Substitutions in a minibinder against a bacterial DUF1653 domain-containing protein

The target, a bacterial DUF1653 domain-containing protein: MREVKPNTTWRHFKGATAHVITVAKHSETGEELVIYECTNSENTNHKNGIYARPLDMFLSEVDHDKYPDVKQKYRFELQEIKSVVKK

The starting 92-residue minibinder: SENSSPSLLQEVDENGRPVVQLFLYKDGKATLELRLPDKNGKPQYAYINENGNLTGPSESLDYKKILRELIERYKDEPEVKEALEKILSKAQ

A model of the two together, with the target as the first chain:
């Protein structure tokens, strides 16, 4: 199972960028939730902003029957960080 | 696919949240994403694609000025500077 770490960047299969802030636990159900900022989301159903998604849904695969032209296997794929500059 | 995976250079704020994200593709293409506060501290979002086209719900973001500032900031990092210059040269 792929690990979701804070301060990582993931590409949504519709082209949006997700910056993972943290993985939180739902205080009542115990469900793990990925807390992320979604940007470049014009081709998705989401406006830019901060969202919570169940961890298993964040890690789920693209439905290629619905999206046959999408090459990306997973709905979110980790992006390789080359360098980080702090301001 | 292995031939389309970009690498990411980013600037982050004091909390580790991205302010600038430059995606560098192996074919020499690049895209830029910006998350900058407006006059009220609310984040402004902009996406500049490999053809210099801006998308995003920004009403006052002067992205060409920001590109010029980034080029100067990274003048000693040729790969980064060159990618930013390509984006700026295509921006209209």

The site has two parts. The binder's first strand pairs with the target's C-terminal stretch, from about Glu80 to Lys87, while the rest of its sheet meets a mostly polar target surface that includes Thr9, Arg11, Thr17, His19, Glu37, Thr39 and Asn40. All structures and binding effects here come from computation rather than measurement. Each mutant is built on, and compared with, the best design so far, the incumbent.

The first mutant is G16Y/E33H/Y74V. Binder Gly16 grazes target Asn7 and His19, and Tyr74 rests on target Val85. Glu33 forms a salt bridge with target Arg11 and hydrogen bonds with Thr17 and Thr39. Computed binding goes down sharply, and the binder cannot be placed reliably. Losing the carboxylate may matter, but the three substitutions cannot be separated.

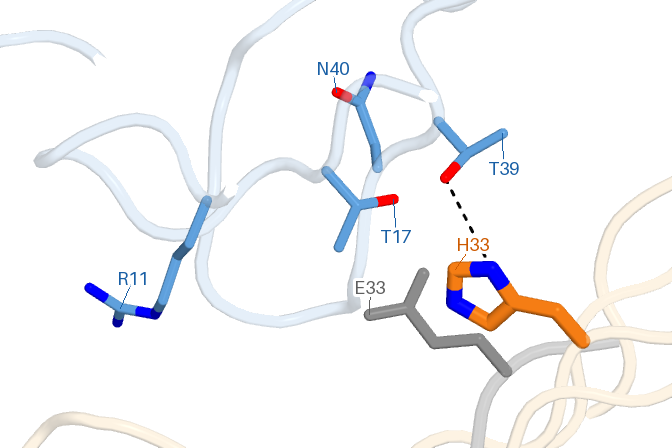
E33H beside target Arg11, Thr17, Thr39 and Asn40, with the old side chain gray, the new one orange and the target's residues blue. Here and below, any dashes link polar atoms that lie close in one sampled model; the description keeps to bonds found in a majority of the models.

L9Q/E79R changes binder Leu9, which brushes target Ser83, and binder Glu79, which pairs with the charge of target Lys82. The modelled interface deteriorates severely, leaving no dependable structure. Arginine would plausibly repel the lysine, and glutamine removes a nonpolar side chain from the pairing strand.

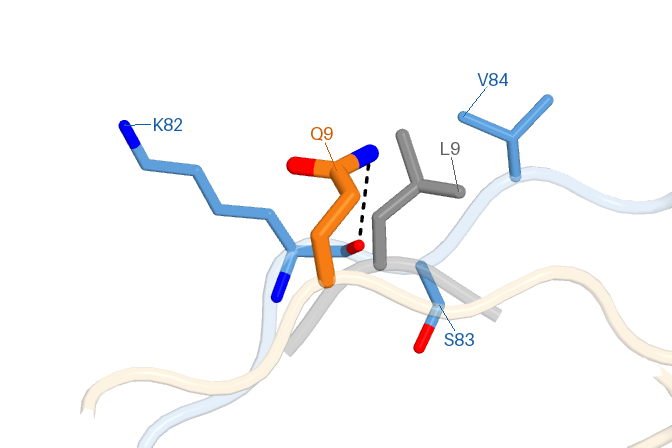
L9Q with target Lys82, Ser83 and Val84.

Y74I alone replaces the binder ring that lies against target Val85. It is predicted to boost binding, and the mutant becomes the incumbent. Ile74 hardly reaches Val85, but the first strand adjusts: binder Pro6 and Leu8 meet target Gln79 and binder Gln10 meets Ile81, while contacts with target Thr9 and Glu80 are lost. The gain seems indirect, perhaps because the smaller side chain lets the target's tail settle differently.

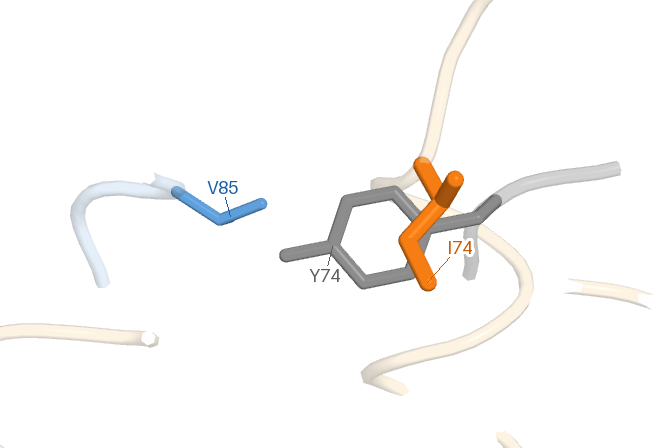
Y74I with target Val85.

In P18E/E33D/P43V, binder Pro18 starts against target His19, Glu33 hydrogen-bonds to target Thr39 and the Asn40 backbone, and Pro43 skims target Glu37. Computed binding goes down steeply, with no trustworthy placement. Aspartate keeps the charge but may be too short, and removing two prolines could loosen the binder's loops.

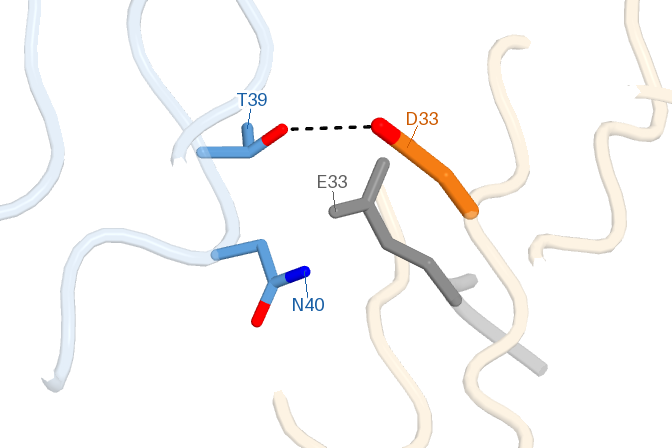
E33D with target Thr39 and Asn40.

N15L/F23L alters binder Asn15, whose backbone bonds to target Asn7, and Phe23, which lies on target Thr17 and Asn40. The modelled interface is about as good as before, and the incumbent stays. Leu15 keeps the backbone bond, while Leu23 makes only glancing contact, suggesting that the ring is dispensable. Binder Arg35 takes over from Arg17 in the salt bridge to target Glu37.

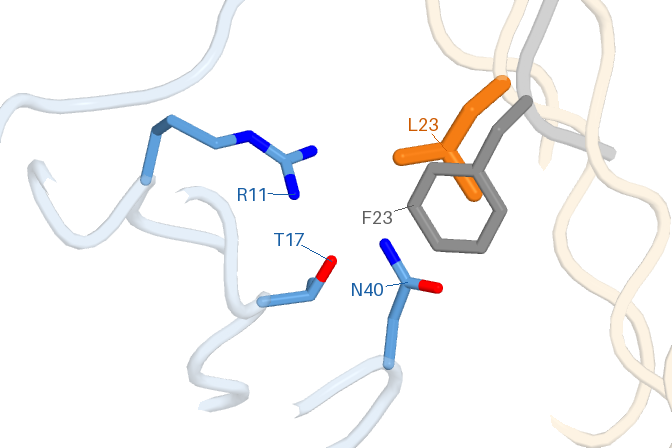
F23L with target Arg11, Thr17 and Asn40.

L8M/L9W/P18R changes binder Leu8, which contacts target Gln79 and Ile81 and pairs with the Lys82 backbone, along with Leu9 on target Ser83 and Pro18 on target His19. The mutant is predicted to diminish binding greatly. Met8 keeps the packing but loses the backbone bond, Trp9 lies on target Lys82 and Val84, and Arg18 adds hydrogen bonds to target Glu37 and Thr39. Binder Gln10 switches backbone partners, so disturbed strand pairing may outweigh the added bonds.

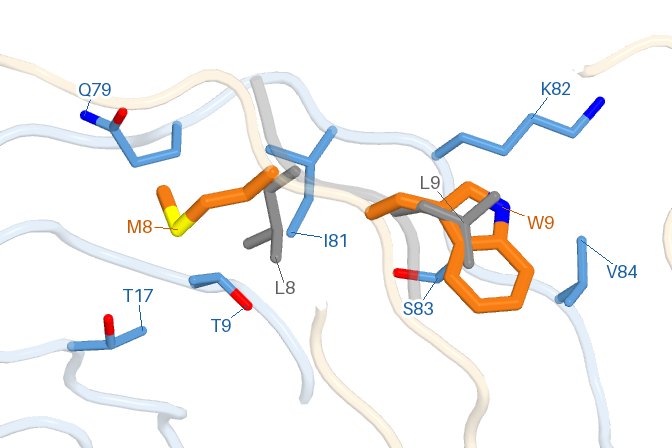
L8M and L9W with target Thr9, Thr17, Gln79 and Ile81 through Val84.

L8Y/F23M revisits binder Leu8, on target Gln79 and Ile81, and Phe23, on target Thr17 and Asn40. The modelled interface improves, and both substitutions are carried forward. Tyr8 retains the leucine's contacts, including the backbone bond, and also reaches target Thr9. Met23 touches only Asn40. Binder Gln21 gains a hydrogen bond to target Thr17, although binder Glu79 loses its salt bridge. The ring's broader coverage is a plausible cause, but neither substitution is tested alone.

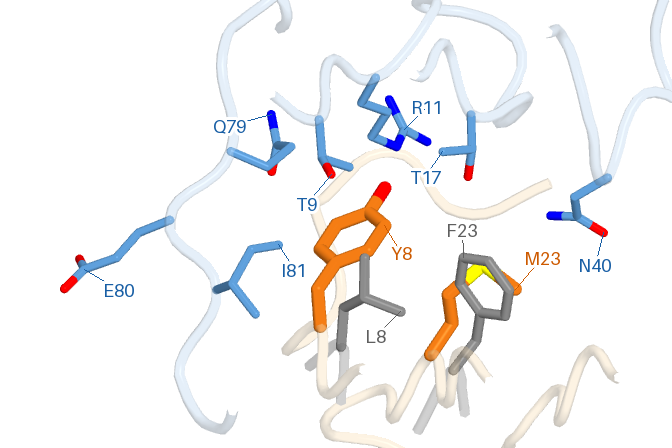
L8Y and F23M with target Thr9, Arg11, Thr17, Asn40 and Gln79 through Ile81.

N15Q/R17N targets a binder loop, where the Asn15 backbone bonds to target Asn7 and Arg17 forms a salt bridge with target Glu37. Computed binding goes far down, and the arrangement of the two chains becomes uncertain. Because position 15 accepted leucine, the loss of the arginine's charge and reach is the likelier cause.

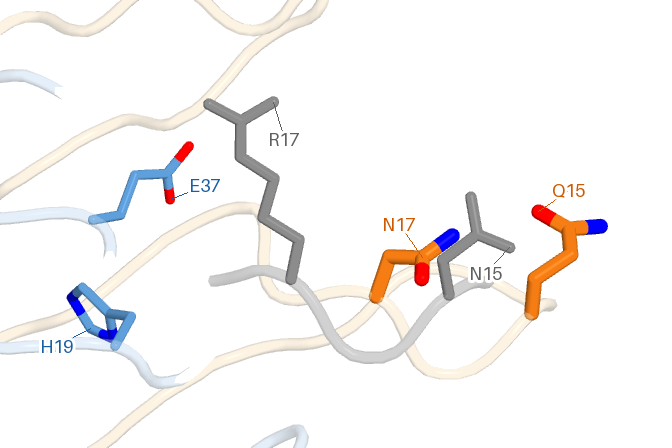
R17N and N15Q with target His19 and Glu37.

In N3L/L9F/Q21M, binder Asn3 lies just within reach of target Asp69 and Val70, Leu9 contacts target Ser83, and Gln21 hydrogen-bonds to target Thr17. The modelled interface deteriorates markedly. The Leu3 backbone bonds to target Arg11 and Phe9 lies on target Lys82 and Val84, but Met21 cannot replace the glutamine's bond. Hydrogen bonds to target Thr9 and Asn7 and the Glu37 salt bridge also go, suggesting a wider loss of polar fit.

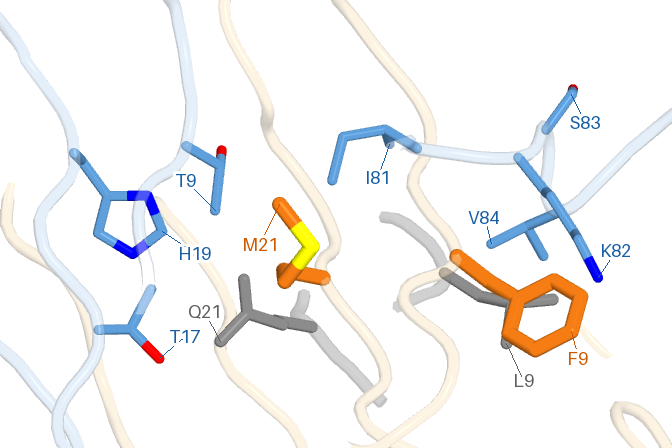
L9F and Q21M with target Thr9, Thr17, His19 and Ile81 through Val84.

E2K/S7T/E77Q changes binder Glu2, whose backbone bonds to target Arg11, Ser7, which touches target Lys82, and Glu77, which rests on target Ser83. Computed binding goes up, making this mutant the incumbent. Lys2 and Thr7 keep the old contacts, while Gln77 bonds to the backbone of target Ser83 and Val84 and lies against Lys86. Binder Tyr8 moves from target Thr9 to Arg11, and Ile74 meets target Val84. An amide can donate hydrogen bonds where a carboxylate cannot, which may explain the gain, though Gln77 is not tested alone.

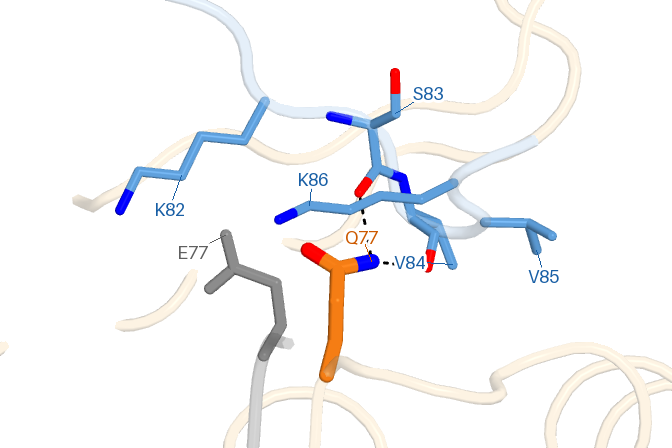
E77Q with target Lys82 through Lys86.

L9Y/E33L replaces binder Leu9, now nestled against target Lys82, Ser83 and Val84, and Glu33, bonded to target Thr39 and Asn40. The pair is predicted to diminish binding drastically, and no credible complex emerges. Leu33 cannot make those side-chain hydrogen bonds, and a ring at position 9 may crowd the target's tail.

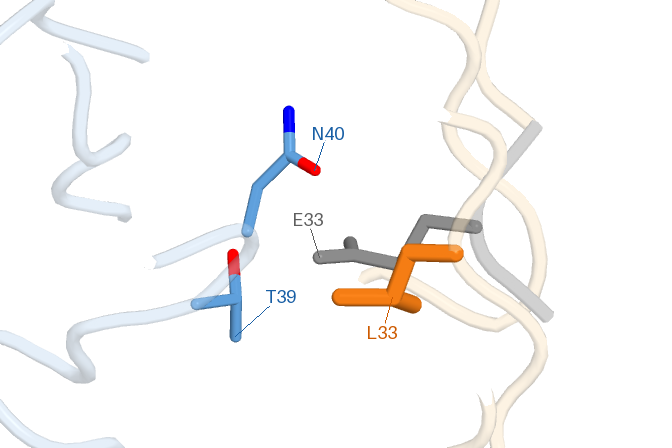
E33L with target Thr39 and Asn40.

P6I/Y8E alters binder Pro6, in faint contact with target Arg11 and Gln79, and Tyr8, which covers target Arg11, Gln79 and Ile81. The modelled interface deteriorates badly, and the binder shifts position. Ile6 grazes target Lys82, and Glu8 makes only a backbone bond, now with target Ser83. Losing the ring's packing probably helps unseat the strand.

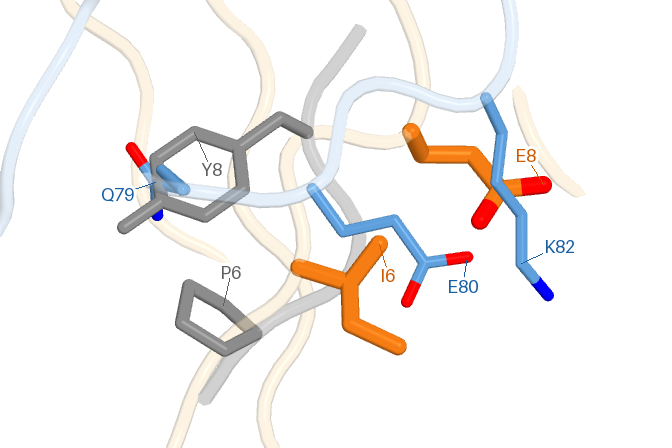
Y8E and P6I with target Gln79, Glu80 and Lys82, the old binder laid onto the new pose.

I74M by itself changes the binder residue that contacts target Val84. Computed binding goes down by a wide margin. Met74 lies on target Val85, as the original tyrosine did, and binder Gln10 returns to its starting backbone partners, target Ser83 and Val85. Binder Tyr8 loses target Arg11, and Leu9 loses Val84. A compact, branched side chain here seems to help set the tail's alignment.

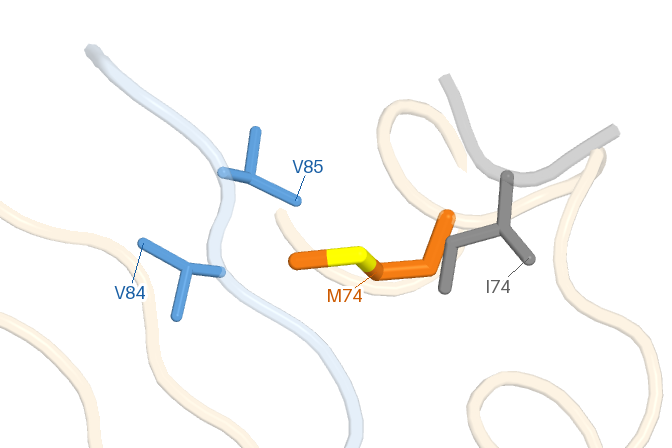
I74M with target Val84 and Val85.

In E33K/Y47F/R73N, binder Glu33 begins bonded to target Thr39 and Asn40, Tyr47 bonds to target Asn40 and Asn48, and Arg73 rests on target Val85. A large drop in computed binding follows. Lys33 keeps Thr39 and Asn73 keeps Val85, but Phe47, lacking the hydroxyl, merely touches target Ser41. Both bonds to the Asn40 backbone disappear, a likely contributor.

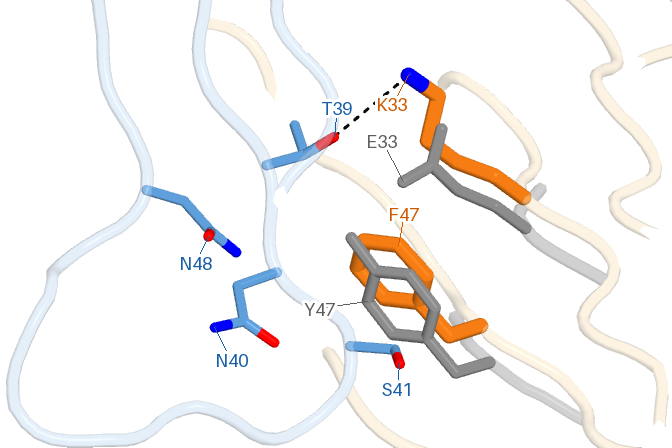
Y47F and E33K with target Thr39, Asn40, Ser41 and Asn48.

T7I/E33N/Y45K changes binder Thr7 on target Lys82, Glu33 at target Thr39 and Asn40, and Tyr45, which bonds to target Glu37 and covers Thr39. The modelled interface deteriorates strongly, with the binder displaced. Ile7 stays on Lys82, but Asn33 and Lys45 both end up at Asn40. Lysine does not pair with Glu37, so charge apparently cannot stand in for the tyrosine's shape.

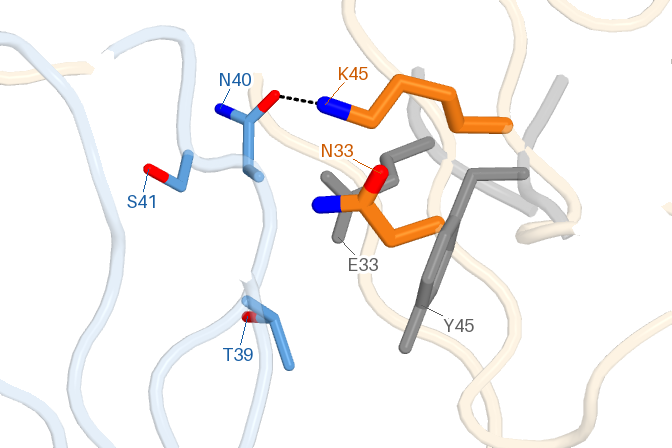
Y45K and E33N with target Thr39, Asn40 and Ser41, the old binder laid onto the new pose.

P18K/Q77Y replaces binder Pro18, against target His19, and Gln77, bonded to the backbone of target Ser83 and Val84. It is predicted to diminish binding substantially. Lys18 gains a hydrogen bond to His19, but Tyr77 only leans on Val84, and binder Tyr8 loses target Arg11. The missing amide bonds may leave the tail less secure.

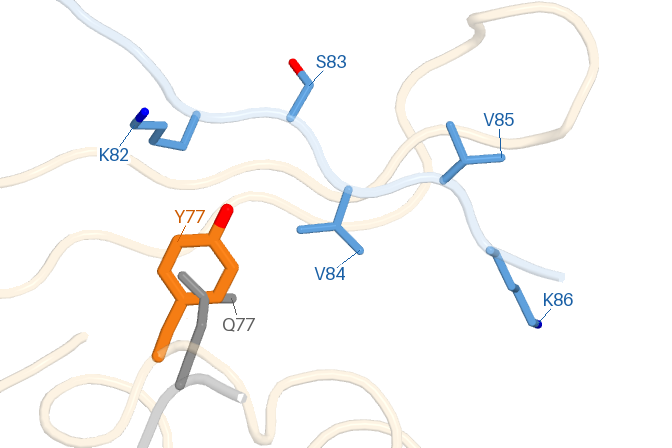
Q77Y with target Lys82 through Lys86.

The best design overall carries E2K/S7T/L8Y/F23M/Y74I/E77Q. Its computed binding is far above that of the start, and its interface is predicted with confidence.

Its sequence: SKNSSPTYLQEVDENGRPVVQLMLYKDGKATLELRLPDKNGKPQYAYINENGNLTGPSESLDYKKILRELIERIKDQPEVKEALEKILSKAQ

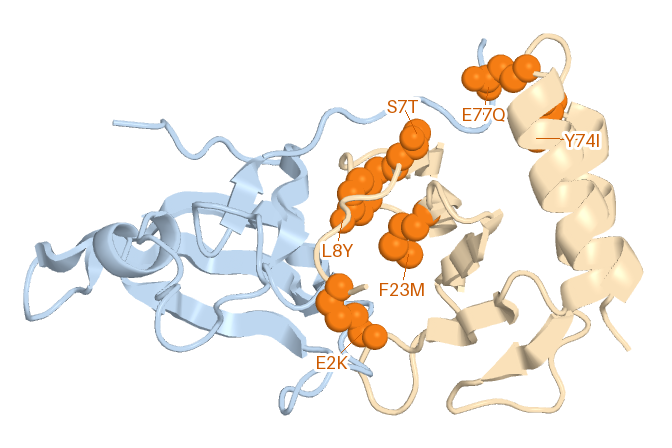
The final complex, with the target pale blue, the binder pale orange and side chains that differ from the start as orange spheres.

Along the target's tail, the predictions favor a binder strand that pairs with the backbone of Lys82 and Val84. They favor tyrosine at binder position 8, spanning target Arg11, Gln79 and Ile81, leucine at 9, isoleucine at 74 beside target Val84, and glutamine at 77 to bond to the tail's backbone. Only position 74 is tested in isolation, and there isoleucine outperforms both tyrosine and methionine.

On the polar surface, the predictions favor keeping binder Arg17 and Tyr45 for target Glu37, Pro18 for His19, Gln21 for Thr17, and Glu33 and Tyr47 for Thr39, Asn40 and Asn48. Binder positions 15 and 23 appear more tolerant. They disfavor aromatic rings at 9, an acid at 8, any tested replacement of Pro18 or Glu33, and removal of the hydrogen-bonding groups at 21, 47 and 77, though each of these judgments rests on mutants with several substitutions.